Designing a minibinder for a Vulcanisaeta DUF779 protein

The target is a DUF779 domain-containing protein from Vulcanisaeta. Its binding site combines strands, helical segments and loops, with aromatic side chains lying beside acidic ones and stretches of accessible backbone.

Target sequence: MLNVSVEFGDDVKELIKNMKEKYGDIIIILGHGCCSPTEPQIYRASDFIVGSDYVEVGRVDDVPFYIERNLAESYNGWVLTLRVEPLNGAVDDSFSLDVLEGVRLRLGFKAMKVSLSKNLSMKLPQ

The starting binder, a helical protein of 70 residues: SRAADEFASELRRVEAQMHNANARQLVELAARARRILEKYGSPEFIRRNPKLYEKGQLFYRRVLRAVAAN

In silico complex, binder last:
């Protein structure tokens, strides 16, 4: 069983609420290849077919967050954090819907439990 | 503008479909991205939307890199 959870920042919850009103059904995707594996993307649900290679790791306001299976397994034992980072006019080559709103989702990580700094078995996911 | 919105939407669909694309499908997506750039590549569109068109060209280069990696 995959042991991953997601913390959606308040800024992300607000962004997703506003984007649902503007674009309708949307999804959050983290994969590889054409898209940076370290940054999530937001698309209309109609533009993305969720295949068996993607797993849902979290959800905000009925908007699912999918991660490619092998990548999701590499995050096993971590809490993934999402926050909003403004682009401030920087050029971004993605057509992700958050980029249209002038922002970017930023993925972060933290340990699933509060622990002393001496837990040497823990690795930061890539 | 409507044309700018359509350009962005067409490329967004290409980007979304790359997530599930195999090597053959990536080649087809690259051809589609090229056709979109050609469809909207008039001097007038580029003058009115220079940063948006540049973004499309940068995206197309990324699609080509994805094809080469597979």
């Amino acid at each position: 069983m995959l042991n991953v959870s997601v913390e959606f920042g308040d800024d992300v919850k607000e962004l997703i609420k506003n984007m649902k009103e503007k674009y309708g059904d949307i999804i959050i995707i983290l994969g590889h290849g054409c898209c940076s594996p370290t940054e999530p993307q937001i698309y209309r649900a109609s533009d993305f077919i969720v295949g068996s290679d993607y797993v849902e790791v979290g959800r905000v306001d009925d908007v699912p967050f999918y991660i490619e299976r092998n990548l999701a397994e590499s995050y096993n034992g971590w809490v993934l954090t999402l926050r909003v980072e403004p682009l401030n006019g920087a050029v971004d080559d993605s057509f992700s819907l958050d980029v249209l709103e002038g922002v970017r989702l930023r993925l972060g990580f933290k340990a699933m439990k509060v622990s002393l700094s001496k837990n040497l078995s823990m690795k930061l996911p890539q | 503008s409507r044309a700018a919105d359509e350009f962005a939407s067409e490329l967004r669909r290409v980007e979304a479909q790359m997530h599930n694309a195999n090597a053959r499908q990536l080649v087809e997506l690259a051809a589609r991205a090229r056709r979109i750039l050609e469809k909207y590549g008039s001097p007038e569109f580029i003058r009115r939307n220079p940063k948006l068109y540049e973004k499309g060209q940068l995206f197309y280069r990324r699609v080509l890199r994805a094809v080469a990696a597979n």

At the outset, the binder's first helix lies across target Tyr43, Phe48 and Phe95, while its fourth meets the target loop around Asp93. All structures and outcomes here are computed predictions, and none is a laboratory measurement. Each trial mutates the current lead, meaning the best binder so far.

Trial 1. Here the binder carries Glu15→Leu, which is predicted to bind far worse than the starting design. From the first helix, glutamate hydrogen-bonds to target Tyr43 and Ser94 and to the backbone of Phe95 and Ser96. Leucine's side chain can make none of these bonds, which may explain why no reliable binding arrangement emerges.

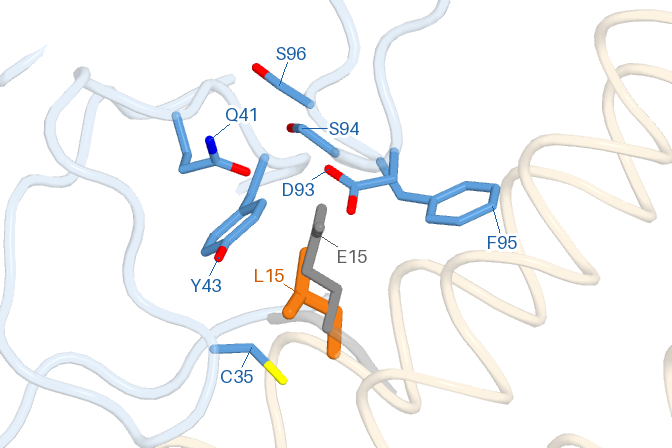
Glu15→Leu near target Tyr43, Ser94, Phe95 and Ser96, with the old side chain gray, the new one orange and target residues blue. The close-ups each come from a single predicted structure, whose polar contacts are dashed; the text follows the consensus of the predictions, so the two can differ.

Trial 2. The Arg12→Met + Glu15→Lys + Leu52→Phe variant is expected to engage the target far less strongly than the current lead. Binder Arg12 normally rests against target Tyr43, Phe95 and Leu97, while binder Leu52 only grazes Phe95. The variant's placement is uncertain. Charge reversal at position 15 is a plausible cause, but it is not tested alone.

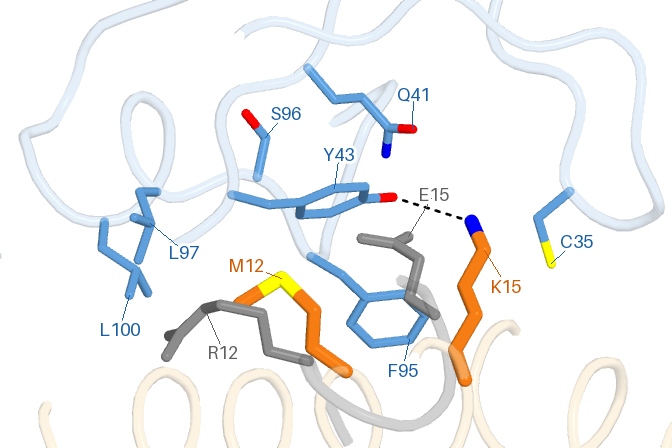
Glu15→Lys and Arg12→Met near target Tyr43, Phe95 and Leu97.

Trial 3. The mutations are Leu11→Tyr + Ala16→Leu + Gly56→Ala, and predicted binding declines. Binder Leu11 touches target Phe95, binder Gly56 lies close to that ring, and binder Ala16 sits against target Tyr43 and Asp47. All three grow, so crowding is possible, though the modelled complex is too uncertain to tell.

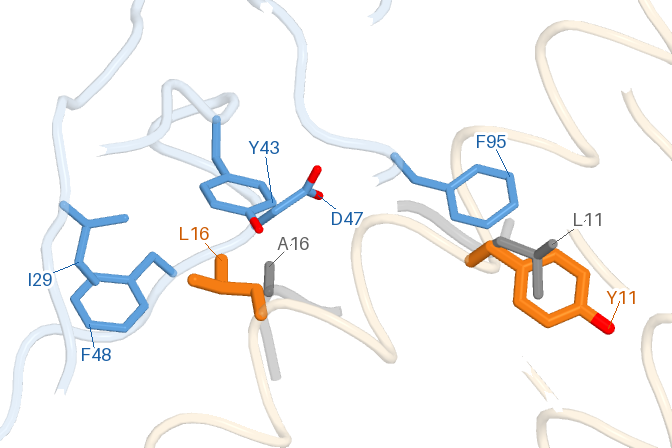
Ala16→Leu and Leu11→Tyr near target Tyr43, Asp47 and Phe95.

Trial 4. The Arg12→Gln + Ala23→Gly + Arg48→Glu variant should bind about as well as the current lead, which stays in place. Glutamine keeps arginine's hydrogen bond to the target's Phe95 backbone, gives up Tyr43 and gains a bond to Arg44. Binder positions 23 and 48 make no steady contact before or after. A positive charge at position 12 appears dispensable.

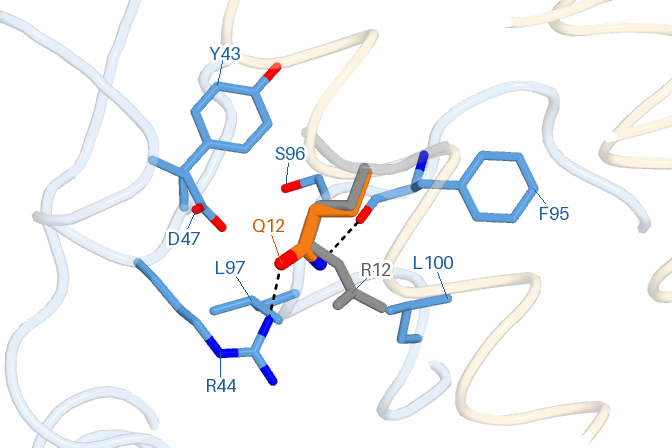
Arg12→Gln near target Arg44, Phe95 and Leu97.

Trial 5. With Glu15→Val, the binder is predicted to fall far short of the current lead and cannot be placed reliably. Valine, like leucine, removes the carboxylate that bonds to target Tyr43 and the nearby loop, suggesting that hydrophobic packing is no substitute here.

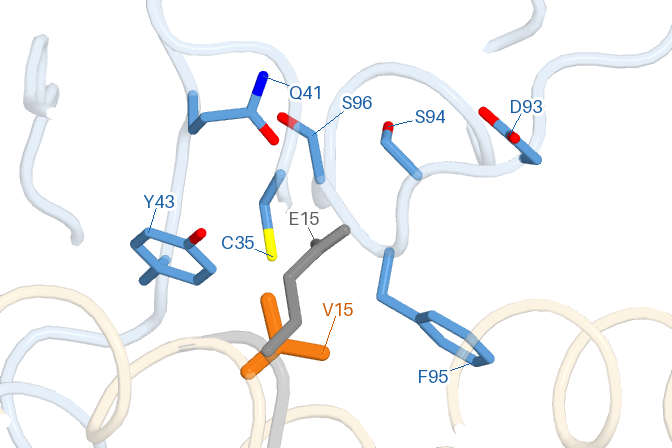
Glu15→Val near target Tyr43, Ser94, Phe95 and Ser96.

Trial 6. The Lys55→Tyr variant is modelled as engaging the target less strongly. On the fourth helix, lysine touches target Asp93 and Phe95 and bonds to the Ser94 backbone. Tyrosine keeps Phe95 but shifts to target Val91, Asp92, Val99 and the Ala90 backbone. These contacts apparently fail to make up for lost packing around Asp93, including that of binder Arg62.

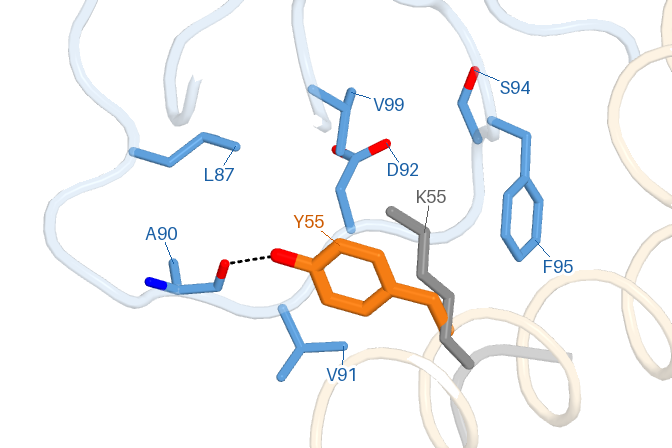
Lys55→Tyr near target Ala90, Val91, Asp92, Phe95 and Val99.

Trial 7. The mutation is Leu11→Met, and predicted binding improves, making this the current lead. Both side chains lie against target Phe95, but flexible methionine may fit the ring better. Binder Phe7 now reaches it too, although binder Glu15 loses its hydrogen bond to target Tyr43.

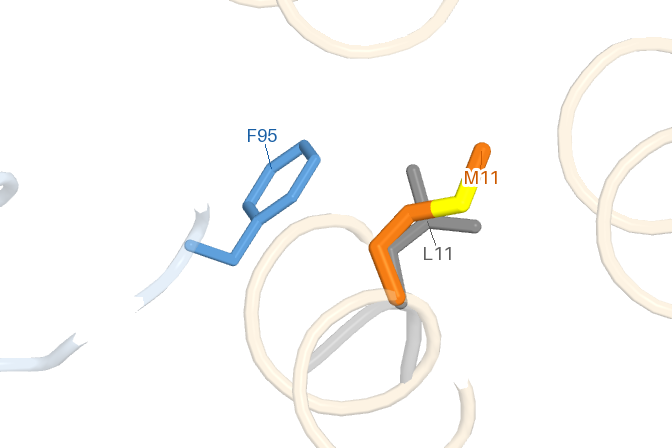
Leu11→Met beside target Phe95.

Trial 8. The Gly56→Ile variant should bind far less tightly than the current lead. This fourth-helix glycine only brushes target Phe95. A bulky, branched replacement may crowd that ring or disturb the binder's own packing, but there is no dependable structure to show which.

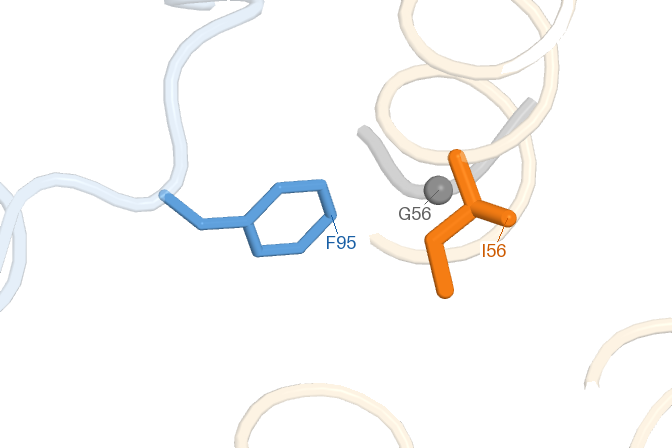
Gly56→Ile beside target Phe95.

Trial 9. This binder carries Ser9→Leu + His19→Phe + Ala66→Glu and is predicted to outperform the current lead. Phe19 gives up histidine's side-chain hydrogen bonds but packs more widely, adding target Gly31, Gln41 and Tyr54 to Ile29, Tyr43 and Phe48. Binder Glu66 meets target Cys34, while binder Leu9 has no steady partner. Elsewhere, binder Arg13 gains a salt bridge to target Asp47, and binder Glu15 regains its Tyr43 bond. All three mutations carry forward, though this trial cannot divide the credit.

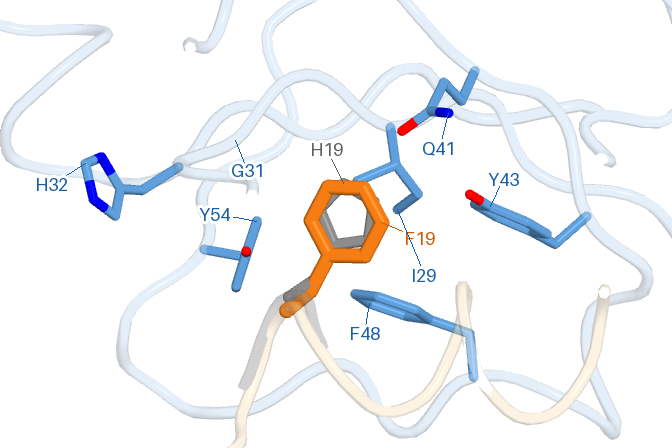
His19→Phe among target Ile29, Gly31, Gln41, Tyr43, Phe48 and Tyr54.

Trial 10. The Phe19→Tyr variant is expected to engage the target less strongly. The ring keeps most of its neighbors and adds target Cys34, but loses Gln41 and the hydrogen bond from its own backbone to target Tyr54. Accommodating the extra hydroxyl probably shifts the residue.

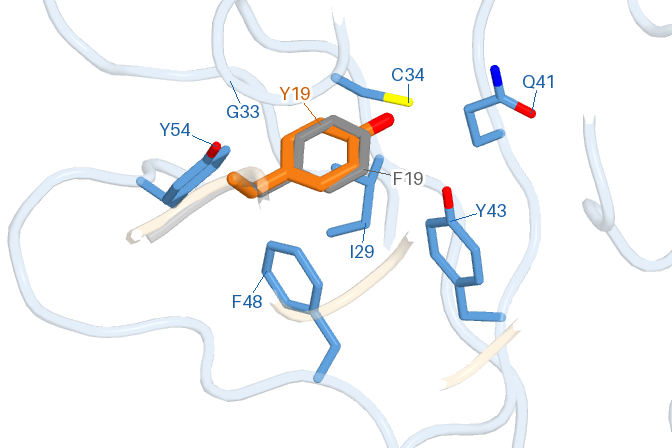
Phe19→Tyr among target Ile29, Cys34, Gln41, Tyr43 and Tyr54.

Trial 11. The binder receives Leu58→Arg, and the computed outcome is an improvement. Leucine on the fourth helix merely rests against target Asp93. Arginine keeps that contact and adds a salt bridge, the likely source of the gain. This variant becomes the current lead.

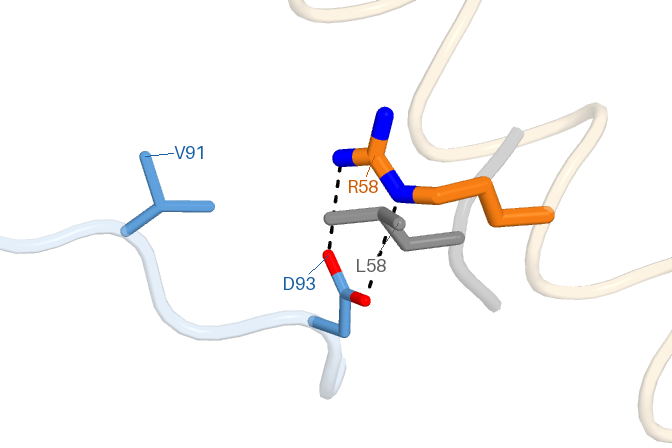
Leu58→Arg near target Val91 and Asp93.

Trial 12. The Arg12→Lys variant should bind far less tightly, and its position on the target is unresolved. Lysine preserves the charge, yet neutral glutamine was tolerated in trial 4. Perhaps the flat hydrogen-bonding ends of arginine and glutamine suit the target's Phe95 backbone better than lysine's amine does.

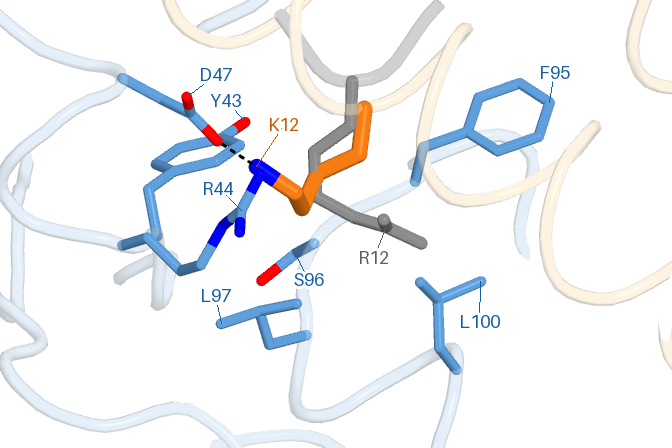
Arg12→Lys near target Tyr43, Phe95 and Leu97.

Trial 13. Carrying Asn20→Phe + Lys55→Leu + Glu66→Leu, the binder is predicted to roughly match the current lead and is not kept. Positions 20 and 55 lose their hydrogen bonds to the target backbone but retain most of their packing, including target Phe48 and Phe95. Position 66 stays peripheral. New contacts, such as a salt bridge from binder Arg12 to target Asp47, may compensate.

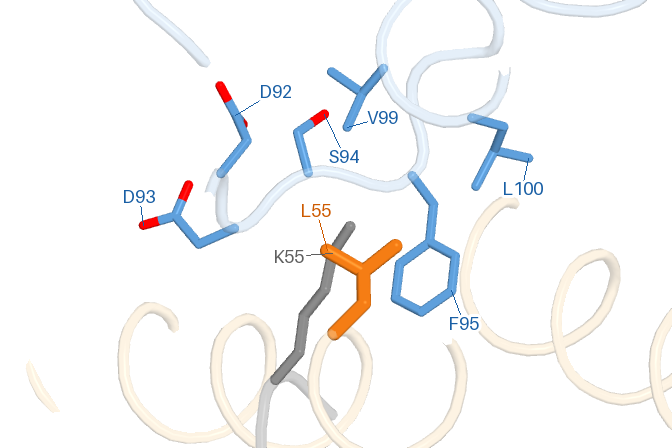
Lys55→Leu near target Asp92, Asp93, Ser94 and Phe95.

Trial 14. The Met11→Leu + Glu15→Asp + Leu52→Lys variant is computed to engage the target far less strongly, with no trustworthy docking. It undoes the methionine gain, shortens the acid at position 15 and puts a charge near target Phe95. Aspartate may not reach glutamate's partners, but any of the three could contribute.

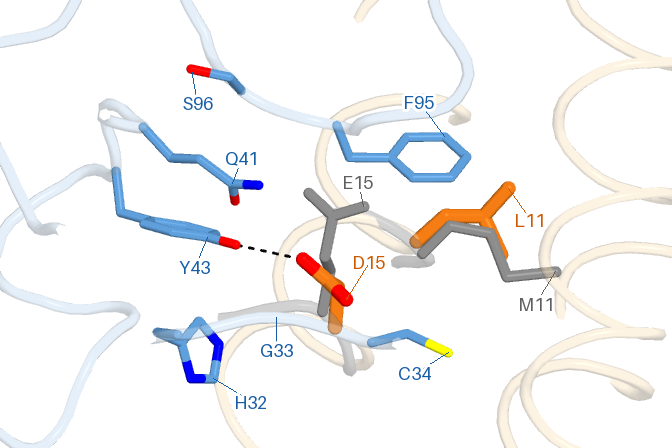
Glu15→Asp and Met11→Leu near target Tyr43, Phe95 and Ser96.

Trial 15. The mutation is Phe19→His, and predicted binding declines. Histidine hydrogen-bonds to target Gln41, Tyr43 and Tyr54 but loses touch with Gly31 and Gly33. This reversal isolates one part of trial 9 and suggests that broad nonpolar packing is worth more here than added polar bonds.

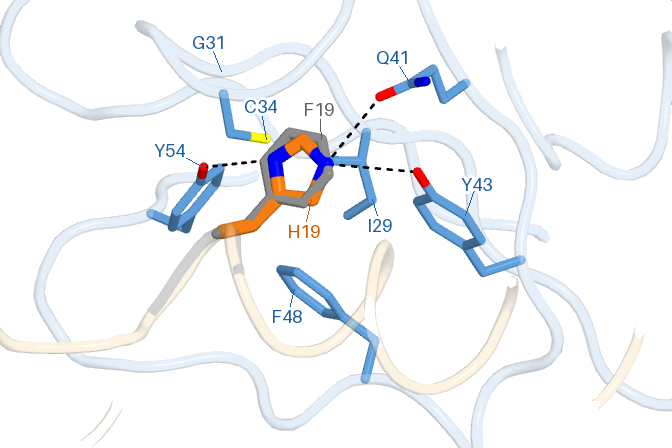
Phe19→His among target Gly31, Gln41, Tyr43, Phe48 and Tyr54.

Trial 16. The Phe19→Ile variant should bind far less tightly than the current lead. Isoleucine retains packing only with target Tyr43 and Phe48, and its backbone bond moves from target Tyr54 to Ser36. Hydrophobicity alone seems insufficient without the reach and flat face of a ring.

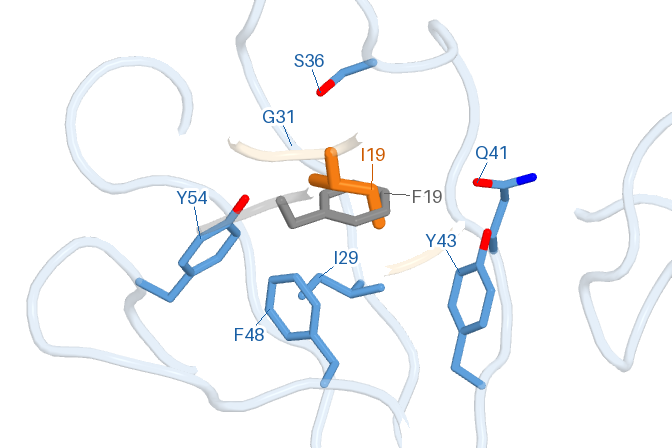
Phe19→Ile near target Ser36, Tyr43, Phe48 and Tyr54.

Trial 17. Here the binder carries Arg58→Tyr, which is predicted to underperform the current lead. The salt bridge disappears and tyrosine hardly reaches target Asp93. Together with the earlier leucine, this points to charge pairing as arginine's advantage.

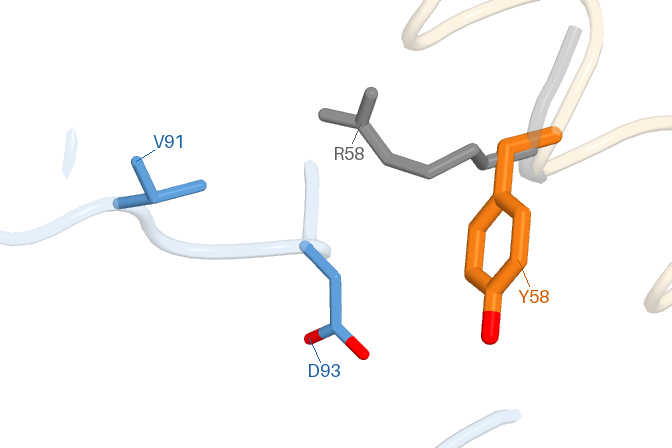
Arg58→Tyr near target Val91 and Asp93.

Trial 18. The Leu9→Phe variant is expected to engage the target about as strongly as the current lead, which is retained. Leucine at this first-helix position makes no steady contact, and phenylalanine only skims target Arg44 and Asp47, probably too lightly to matter.

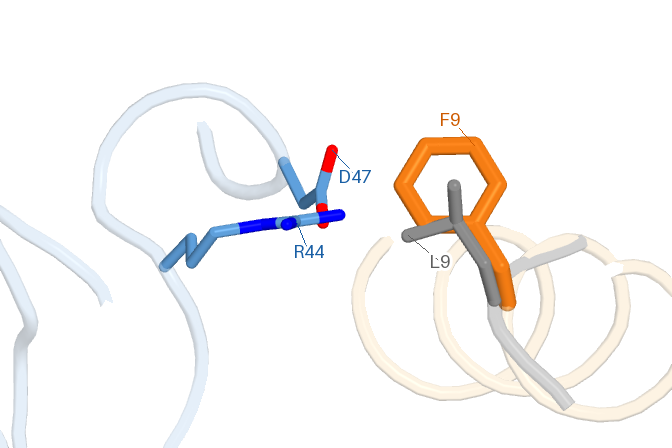
Leu9→Phe near target Arg44 and Asp47.

Trial 19. The binder receives Asn20→Ser, and predicted binding is essentially unchanged, so the current lead stands. Serine preserves the hydrogen bond to the target's Ile49 backbone but loses packing against Phe48 and Tyr54. A new bond from binder Gln17 to the target's Asp47 backbone may offset that loss.

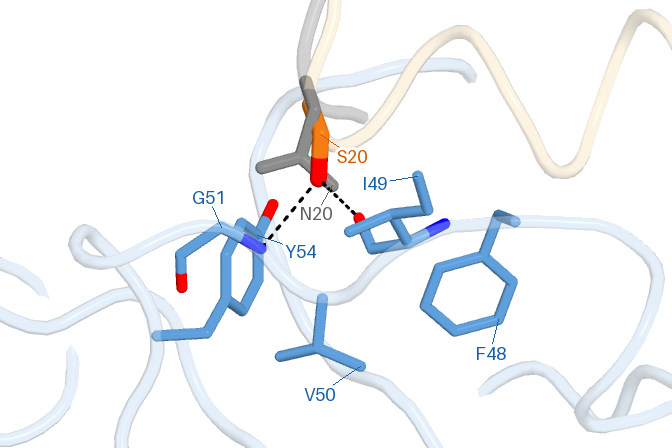
Asn20→Ser near target Phe48, Ile49 and Tyr54.

The best design overall comes from trial 11 and carries Ser9→Leu + Leu11→Met + His19→Phe + Leu58→Arg + Ala66→Glu. It is predicted to bind far better than the start, with a confidently modelled interface.

Final sequence: SRAADEFALEMRRVEAQMFNANARQLVELAARARRILEKYGSPEFIRRNPKLYEKGQRFYRRVLREVAAN

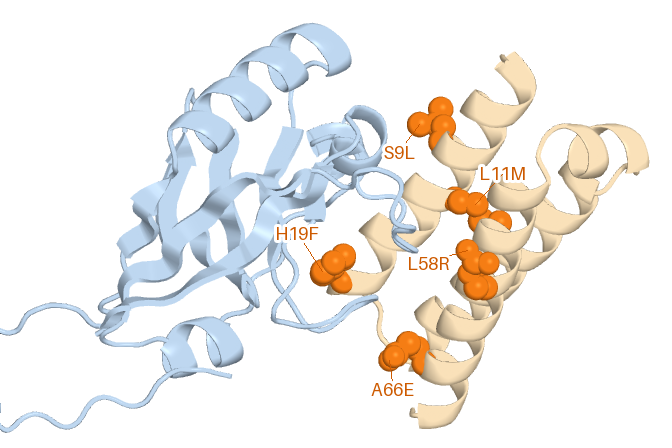
The final complex, with the target pale blue, the binder pale orange and side chains that differ from the start as orange spheres.

The predictions favor a binder anchored by its first helix. Position 15 calls for glutamate, bonding to target Tyr43 and the backbone of Phe95 and Ser96. Position 19 does best with phenylalanine, spread across the patch around target Ile29, Tyr43, Phe48 and Tyr54. Position 12 suits arginine, with glutamine a possible alternative.

Around target Phe95, the favored arrangement is methionine at binder position 11 and glycine at 56, with binder Ala8 and Phe59 also lining the ring. On the fourth helix, Arg58 pairs with target Asp93, while binder Lys55 and Arg62 bond to the target backbone. Binder positions 9 and 20 look more forgiving.

The predictions argue against leucine or valine at 15, lysine at 12, isoleucine at 56 and tyrosine at 55 or 58. At 19, histidine and tyrosine both fall short of phenylalanine, and isoleucine falls much further.